A binder to the Hpt domain-containing protein of Candidatus Kryptonium thompsoni faces a problem of mixed chemistry. The site is mostly helical, and its leucine and phenylalanine side chains lie among lysines, glutamates and glutamines. A partner has to cover the nonpolar surface without stranding the polar groups around it. Nothing here is measured: all structures and binding effects are computational predictions.

Target: MGDIPADEWKKLIKFFIDTAEEKVNQMKKALETKDLKVIQLYAHQLKGSGEAFGFQEITEISELIEQKCILDSCSDDELCKMIQKLSDTIEKFKSRYIN

Starting binder, with 94 residues: MSKKKKILKALSNAKKDPAKEAKEMYDNGENVEKVDAAKIYMGIGDLASLIEYYSDDPEGIKEKFDKLIEEAKKKGFKKIVKKLEKIKEEVLKQ

Backbone model:
Amino acid sequence: MGDIPADEWKKLIKFFIDTAEEKVNQMKKALETKDLKVIQLYAHQLKGSGEAFGFQEITEISELIEQKCILDSCSDDELCKMIQKLSDTIEKFKSRYIN
Amino acid sequence: MSKKKKILKALSNAKKDPAKEAKEMYDNGENVEKVDAAKIYMGIGDLASLIEYYSDDPEGIKEKFDKLIEEAKKKGFKKIVKKLEKIKEEVLKQ
């Protein structure tokens, strides 16, 4: 994010973090009804936006979640743990860059 | 190329337009922020993924188009609004 003023850079990061939190909350809700397609959708979106905003760790966790949903290759408990790891990662960046 | 693939390609091509329009607006002295363009960029990407993975919900897709277009209008992005309206018309065709 080369020549972005500091206050505008913070607005971009806050926007990304807020939307990432909303999407993770939706993934948690979708897990309660075992709706893998909804989890897949939000994971795909976070992978794309994580790449665009330069959040590699969020991108990597999101890609893994998406792949597991596509392949239907993990238990609900495993998926819950990956979604929680994504949530914890977002909170880490929120604390670092916003608070 | 299928209709779905044409629509997804049009959305993919449109993703670069918000930043380009924001720069034009800024160069013309208009009150615009980069976060405004970023919101539209993300909205286009989210809409494309919805069409790709959830294309059997045309009312949901229409609602997402309408919300994105309204947000872009509110921020003064006239060129991207016109492009999104055109793509929306193609999505809603039989």
């Amino acid at each position: 994010m080369g020549d972005i003023p500091a206050d505008e850079w913070k607005k971009l990061i806050k926007f990304f973090i807020d939307t990432a939190e909303e999407k993770v909350n939706q993934m948690k809700k979708a897990l309660e009804t075992k709706d893998l397609k909804v989890i897949q959708l939000y994971a795909h979106q976070l992978k794309g936006s994580g790449e665009a905003f330069g959040f590699q760790e969020i991108t990597e966790i999101s890609e893994l979640i998406e792949q597991k949903c596509i392949l239907d290759s993990c238990s609900d408990d495993e998926l819950c743990k990956m979604i929680q790891k994504l949530s914890d990662t977002i909170e880490k960046f929120k604390s670092r860059y916003i608070n | 190329m299928s209709k779905k693939k044409k629509i997804l390609k049009a959305l993919s091509n449109a993703k670069k337009d918000p930043a380009k329009e924001a720069k034009e607006m800024y160069d013309n002295g208009e009150n615009v922020e980069k976060v405004d363009a970023a919101k539209i960029y993300m909205g286009i990407g989210d809409l494309a993924s919805l069409i790709e993975y959830y294309s059997d919900d045309p009312e949901g897709i229409k609602e997402k188009f309408d919300k994105l277009i309204e947000e872009a209008k509110k921020k003064g992005f006239k060129k991207i609004v016109k492009k999104l309206e055109k793509i929306k018309e193609e999505v809603l065709k039989q």

Each mutant is built on, and compared with, the best design so far, called the template. Mutations always refer to the binder.

## Mutant 1: E33L/K39R

Binder E33, in a loop, forms a salt bridge with target K11, while K39, in helix 2, lies against target F15. Introducing E33L/K39R greatly decreases predicted affinity, so the starting design remains the template.

R39 still meets F15, but L33 rests on target E8 and cannot pair with K11. The lost salt bridge is a plausible cause.

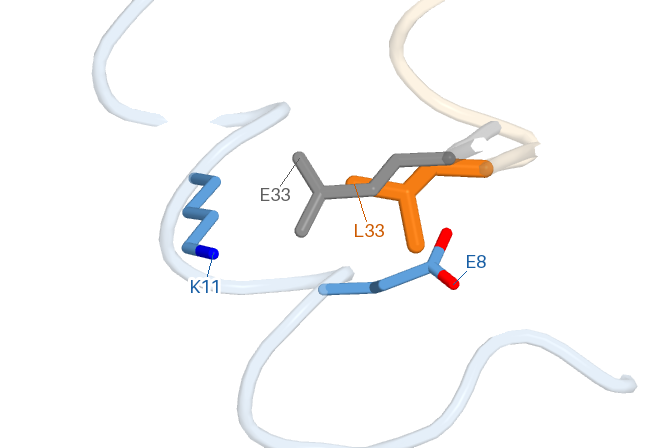
E33L beside target E8 and K11, with the old side chain gray, the new one orange and target residues blue. These views use one predicted model apiece and draw its polar contacts as dashes; only those that persist from model to model count as bonds in the text.

## Mutant 2: A22F/K39R

K39R now accompanies a mutation at binder A22, a helix 1 residue with no steady target contact. For this pair, modelled binding improves, and the mutant becomes the template.

F22 also makes no steady contact, R39 stays on target F15, and binder K34 gains target I4. These contacts do not clearly explain the gain, but arginine is evidently tolerated, which casts suspicion on E33L in mutant 1.

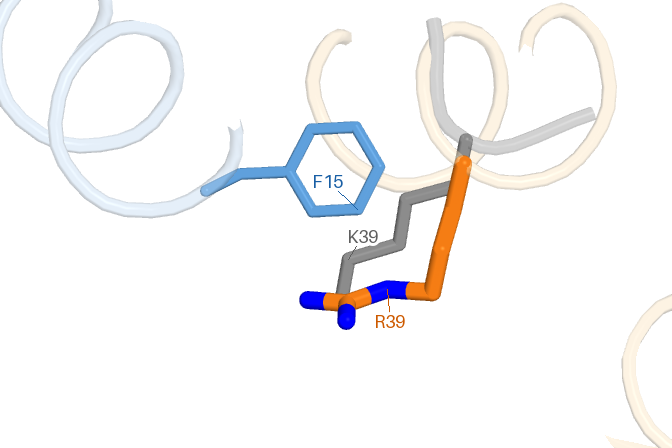
K39R with target F15.

## Mutant 3: M42V/Y54F

Binder M42, in helix 2, touches target F15, T19 and F53; binder Y54, in the following loop, touches target K37 and V38. For predicted binding, M42V/Y54F is beneficial, and both mutations are carried forward.

V42 gives up T19 but keeps both aromatic rings, and F54 adds target L41. A compact side chain may fit the rings better, or losing the hydroxyl may suit the nonpolar patch around L41.

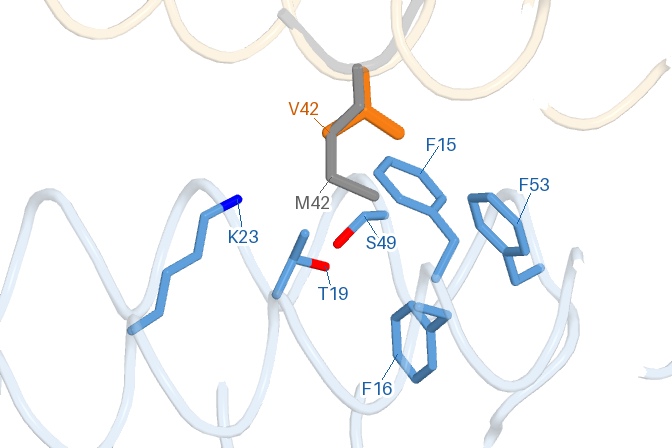
M42V among target F15, F16, T19, K23, S49 and F53.

## Mutant 4: K34M/S49F

In the template's helix 2, K34 contacts target M1 and L12, and S49 hydrogen-bonds to target Q45. Introducing K34M/S49F sharply lowers predicted affinity, and the template stands.

The mutant cannot be placed on the target with confidence. Phenylalanine cannot make serine's hydrogen bond and may be too bulky here, though K34M could contribute.

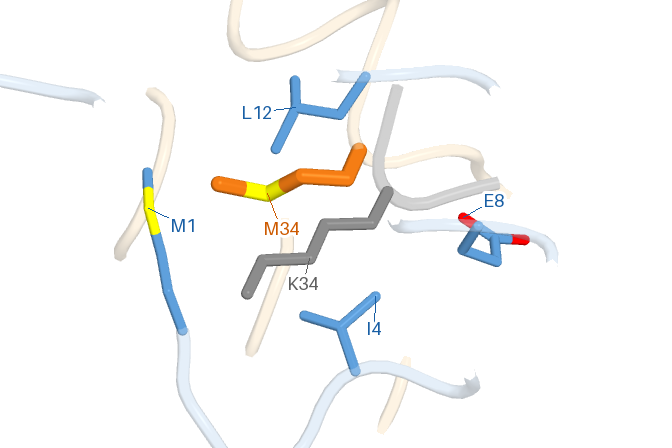
K34M near target M1, I4, E8 and L12.

## Mutant 5: V35Y/V42M

Binder V35, in helix 2, nestles against target K11, L12 and F15, and V42 meets target F15 and F53. With V35Y/V42M, computed binding worsens greatly, so neither mutation is kept.

Y35 leaves F15 for target E8, gaining a backbone hydrogen bond. M42 adds target S49, while binder Y41 loses target A52. The large ring may displace the helix, but the restored methionine could share the blame.

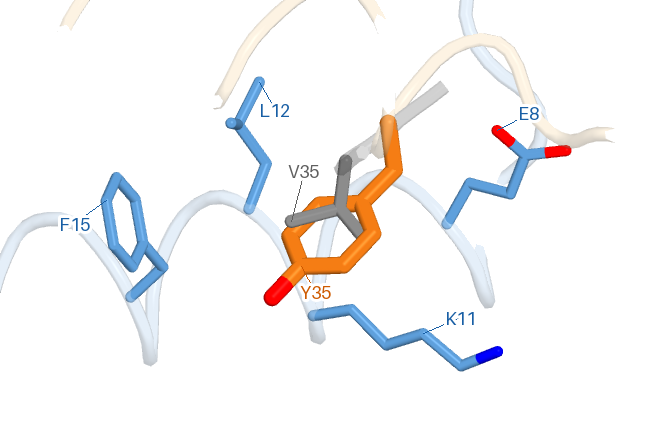
V35Y with target E8, K11, L12 and F15.

## Mutant 6: E33Q/A38P

Binder E33 pairs with target K11, though it also sits near the like charge of target E8; binder A38 touches target F15. E33Q/A38P is very harmful to predicted binding and is dropped.

Q33 only grazes E8 and K11, P38 contacts target M1 and L12 instead of F15, and binder V35 loses K11. Neutral glutamine forfeits the salt bridge, and proline, lacking a backbone NH, may distort helix 2.

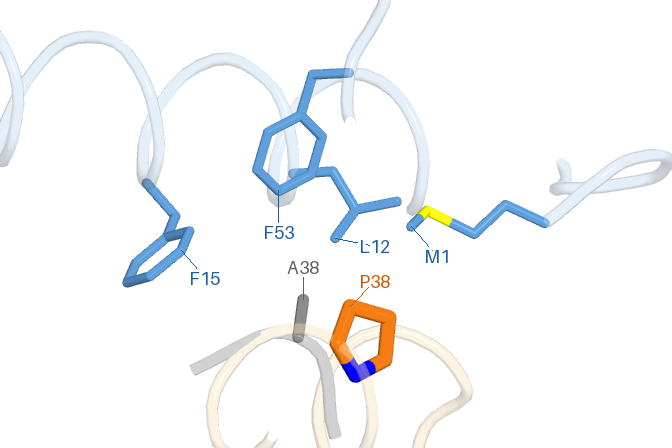
A38P with target M1, L12, F15 and F53.

## Mutant 7: K34P/R39I

Binder K34 lies on target M1 and L12, and R39 on target F15. Introducing K34P/R39I leaves predicted affinity about the same, and the template is retained.

P34 touches target E8, while I39 keeps F15. Proline is generally easier to accommodate at the start of a helix, as here. Neither positive charge seems essential, unless the two effects cancel.

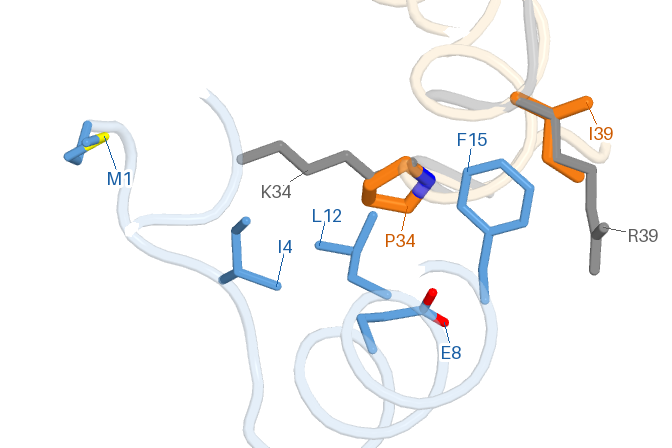
K34P/R39I alongside target M1, I4, E8, L12 and F15.

## Mutant 8: V35I/F54H

Binder V35 contacts target K11, L12 and F15, and F54 covers target K37, V38 and L41. When V35I/F54H is introduced, modelled binding worsens markedly, and the mutant is set aside.

I35 loses K11. H54 hydrogen-bonds to the K37 backbone but loses V38, and binder S49 no longer hydrogen-bonds to target Q45. An extra carbon may crowd position 35, or a polar ring may suit position 54 poorly.

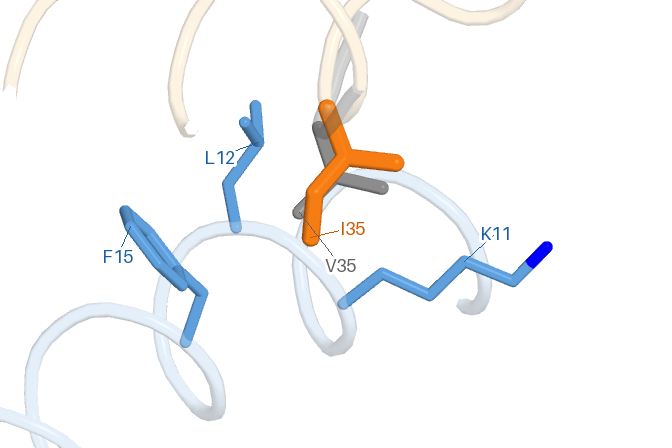
V35I against target K11, L12 and F15.

## Mutant 9: K34S/F54W

These mutations replace binder K34, on target M1 and L12, and F54, on target K37, V38 and L41. For predicted binding, K34S/F54W is harmful, so the template stays.

S34 gains hydrogen bonds to target E8, but W54 loses K37, and binder V35 loses target K11 and L12. The new bonds apparently do not repay the lost packing.

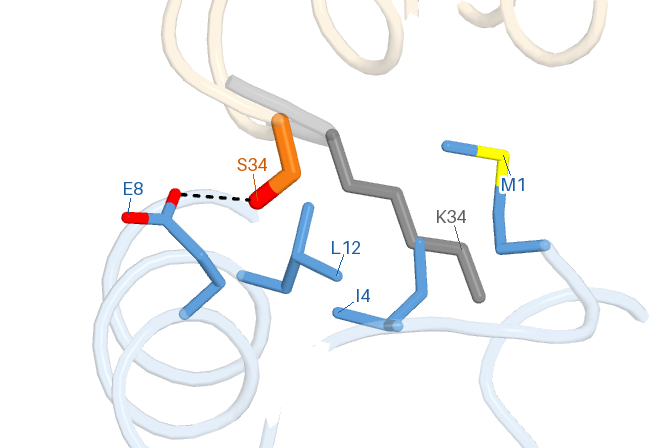
K34S with target M1, I4, E8 and L12.

## Mutant 10: A38M/S49F

Binder A38 touches target F15, and binder S49 hydrogen-bonds to target Q45. Introducing A38M/S49F greatly decreases expected affinity, and both mutations are discarded.

No reliable bound arrangement emerges. Both mutants containing S49F behave this way, suggesting little room for a ring there, although it is never tested alone.

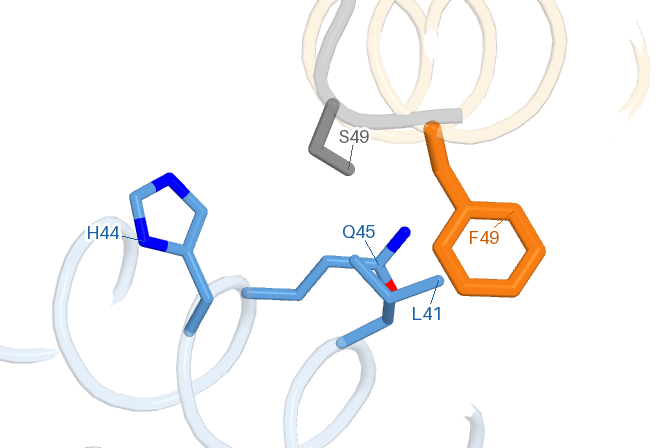
S49F near target L41, H44 and Q45.

## Mutant 11: Y41F/D46T

Binder Y41 rests on target A52. Binder D46, also in helix 2, forms a salt bridge with target K23 and a backbone hydrogen bond with target Q45. With Y41F/D46T, computed binding worsens severely, leaving the template in place.

The position of the binder becomes uncertain. Threonine cannot supply the charge that pairs with K23, a likely cause, though the missing tyrosine hydroxyl may matter too.

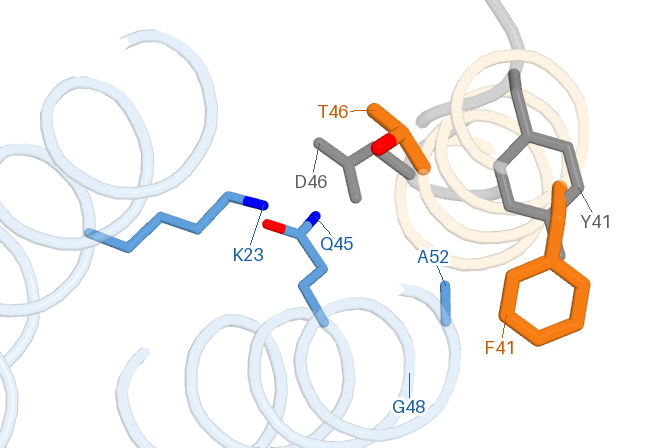
Y41F/D46T with target K23, Q45, G48 and A52.

## Mutant 12: E33S/F54M

Binder E33 pairs with target K11, and F54 spans target K37, V38 and L41. E33S/F54M is detrimental to predicted binding and is not adopted.

S33 merely brushes target E8, M54 keeps only K37, and binder V35 loses target F15. Both ends of the interface lose contacts, so either mutation could be responsible.

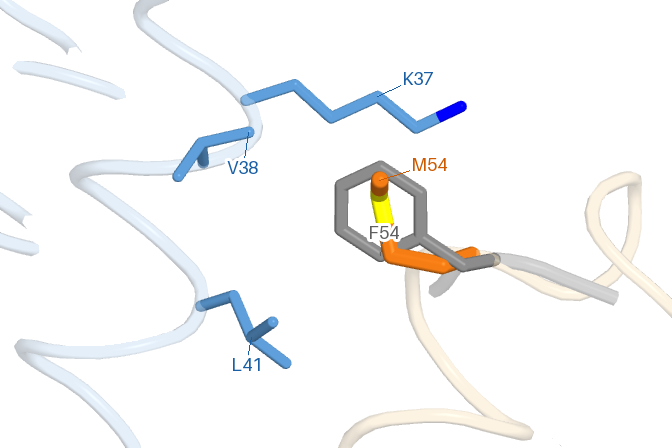
F54M beside target K37, V38 and L41.

## Mutant 13: V35D/D46S

Binder V35 sits against target K11, L12 and F15, while D46 engages target K23 and Q45. Introducing V35D/D46S steeply reduces predicted affinity, and the template is unchanged.

No trustworthy complex is obtained. The pair probably puts a carboxylate against nonpolar surface, where shedding water is costly, while removing one that had a lysine partner.

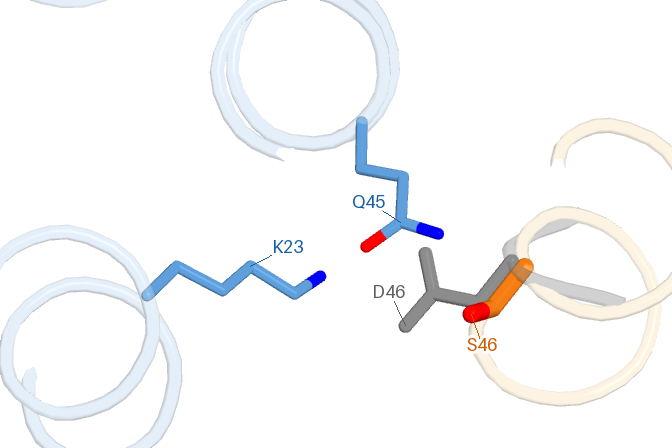
D46S, laid onto the template's pose, with target K23 and Q45.

## Mutant 14: Y26R/P58K

Neither binder Y26, in helix 1, nor P58, in helix 3, contacts the target steadily. With Y26R/P58K, modelled binding improves, and this mutant becomes the template.

R26 forms a salt bridge with target E8, while K58 makes no steady contact. The new charge pair is the likeliest explanation, though K58 might help indirectly.

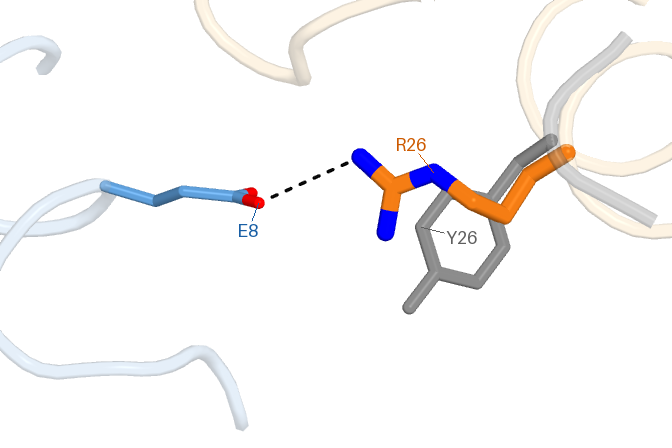
Y26R with target E8.

## Mutant 15: V35A/Y53K

Binder V35 contacts target K11, L12 and F15. Binder Y53, at the end of helix 2, lies on target L41 and H44, hydrogen-bonds to H44 and E66, and makes a backbone hydrogen bond with K37. For predicted binding, V35A/Y53K is highly damaging, and it is not carried forward.

A35 scarcely reaches L12. K53 keeps the backbone bond and packs against target Q40, L41 and H44, but loses the bonds to H44 and E66. Alanine is probably too small, and lysine seems a poor substitute for a phenol.

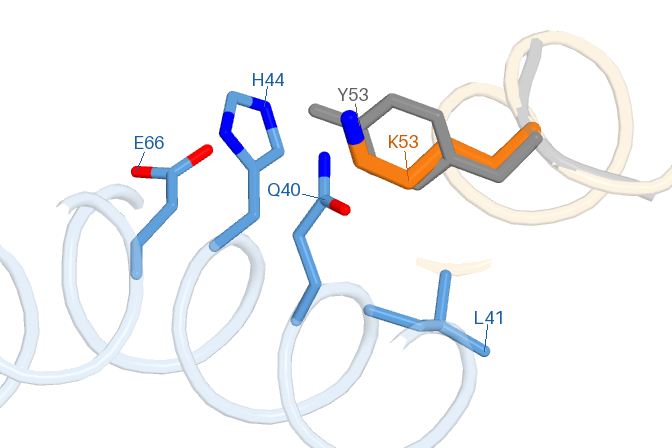
Y53K among target Q40, L41, H44 and E66.

## Mutant 16: A38S/D46K

Binder A38 now lightly touches target L12, F15 and F53, and D46 still engages target K23 and Q45. Introducing A38S/D46K greatly decreases predicted affinity, so the template holds.

The mutant has no dependable placement. K46 would be expected to repel K23, and S38 would bring a hydroxyl to nonpolar surroundings. All three replacements of D46 remove its negative charge and leave the complex uncertain.

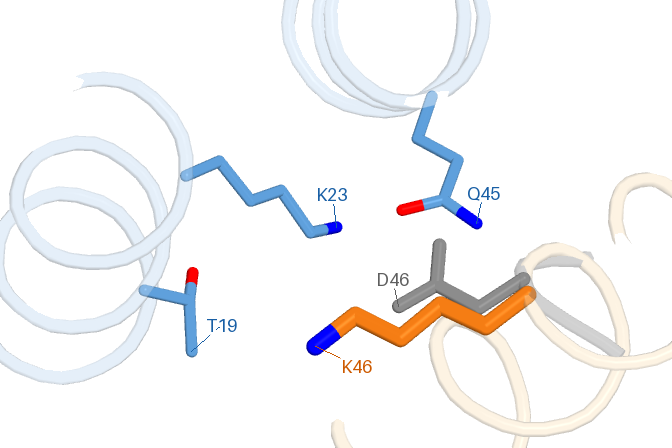
D46K, laid onto the template's pose, with target T19, K23 and Q45.

## What the target wants

The best design is mutant 14, which carries A22F/Y26R/K39R/M42V/Y54F/P58K. Its predicted binding is far better than that of the starting design, and its interface is confidently modelled.

Final binder: MSKKKKILKALSNAKKDPAKEFKEMRDNGENVEKVDAARIYVGIGDLASLIEYFSDDKEGIKEKFDKLIEEAKKKGFKKIVKKLEKIKEEVLKQ

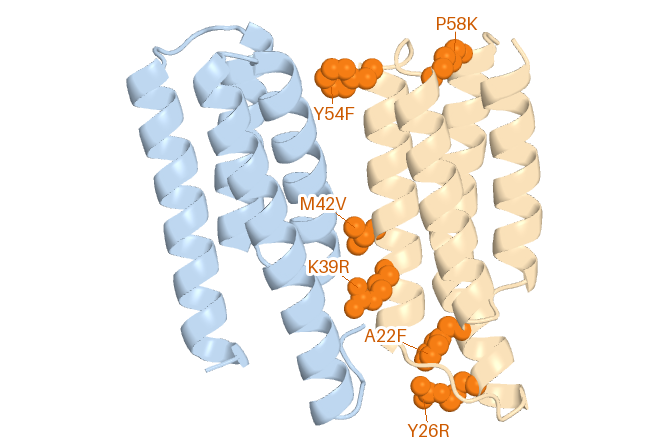
The final complex, with the target pale blue, the binder pale orange and side chains that differ from the start as orange spheres.

Because mutations come in pairs, preferences at single positions are inferences. The predictions favor compact nonpolar side chains against target L12, F15 and F53: valine at binder positions 35 and 42, and alanine at 38. At the far end of helix 2, they favor binder Y53 against target H44 and E66, and F54 over target K37, V38 and L41.

Around this packing, they favor complementary charges: binder R26 for target E8, E33 for target K11, and D46 for target K23. Binder S49 offers a small hydrogen-bonding partner to target Q45, and Y41 covers target A52. Positions 34 and 39 appear more tolerant.

The predictions argue against removing the acids at binder positions 33 and 46, resizing or charging V35, replacing A38 or F54, and putting a bulky ring at 49.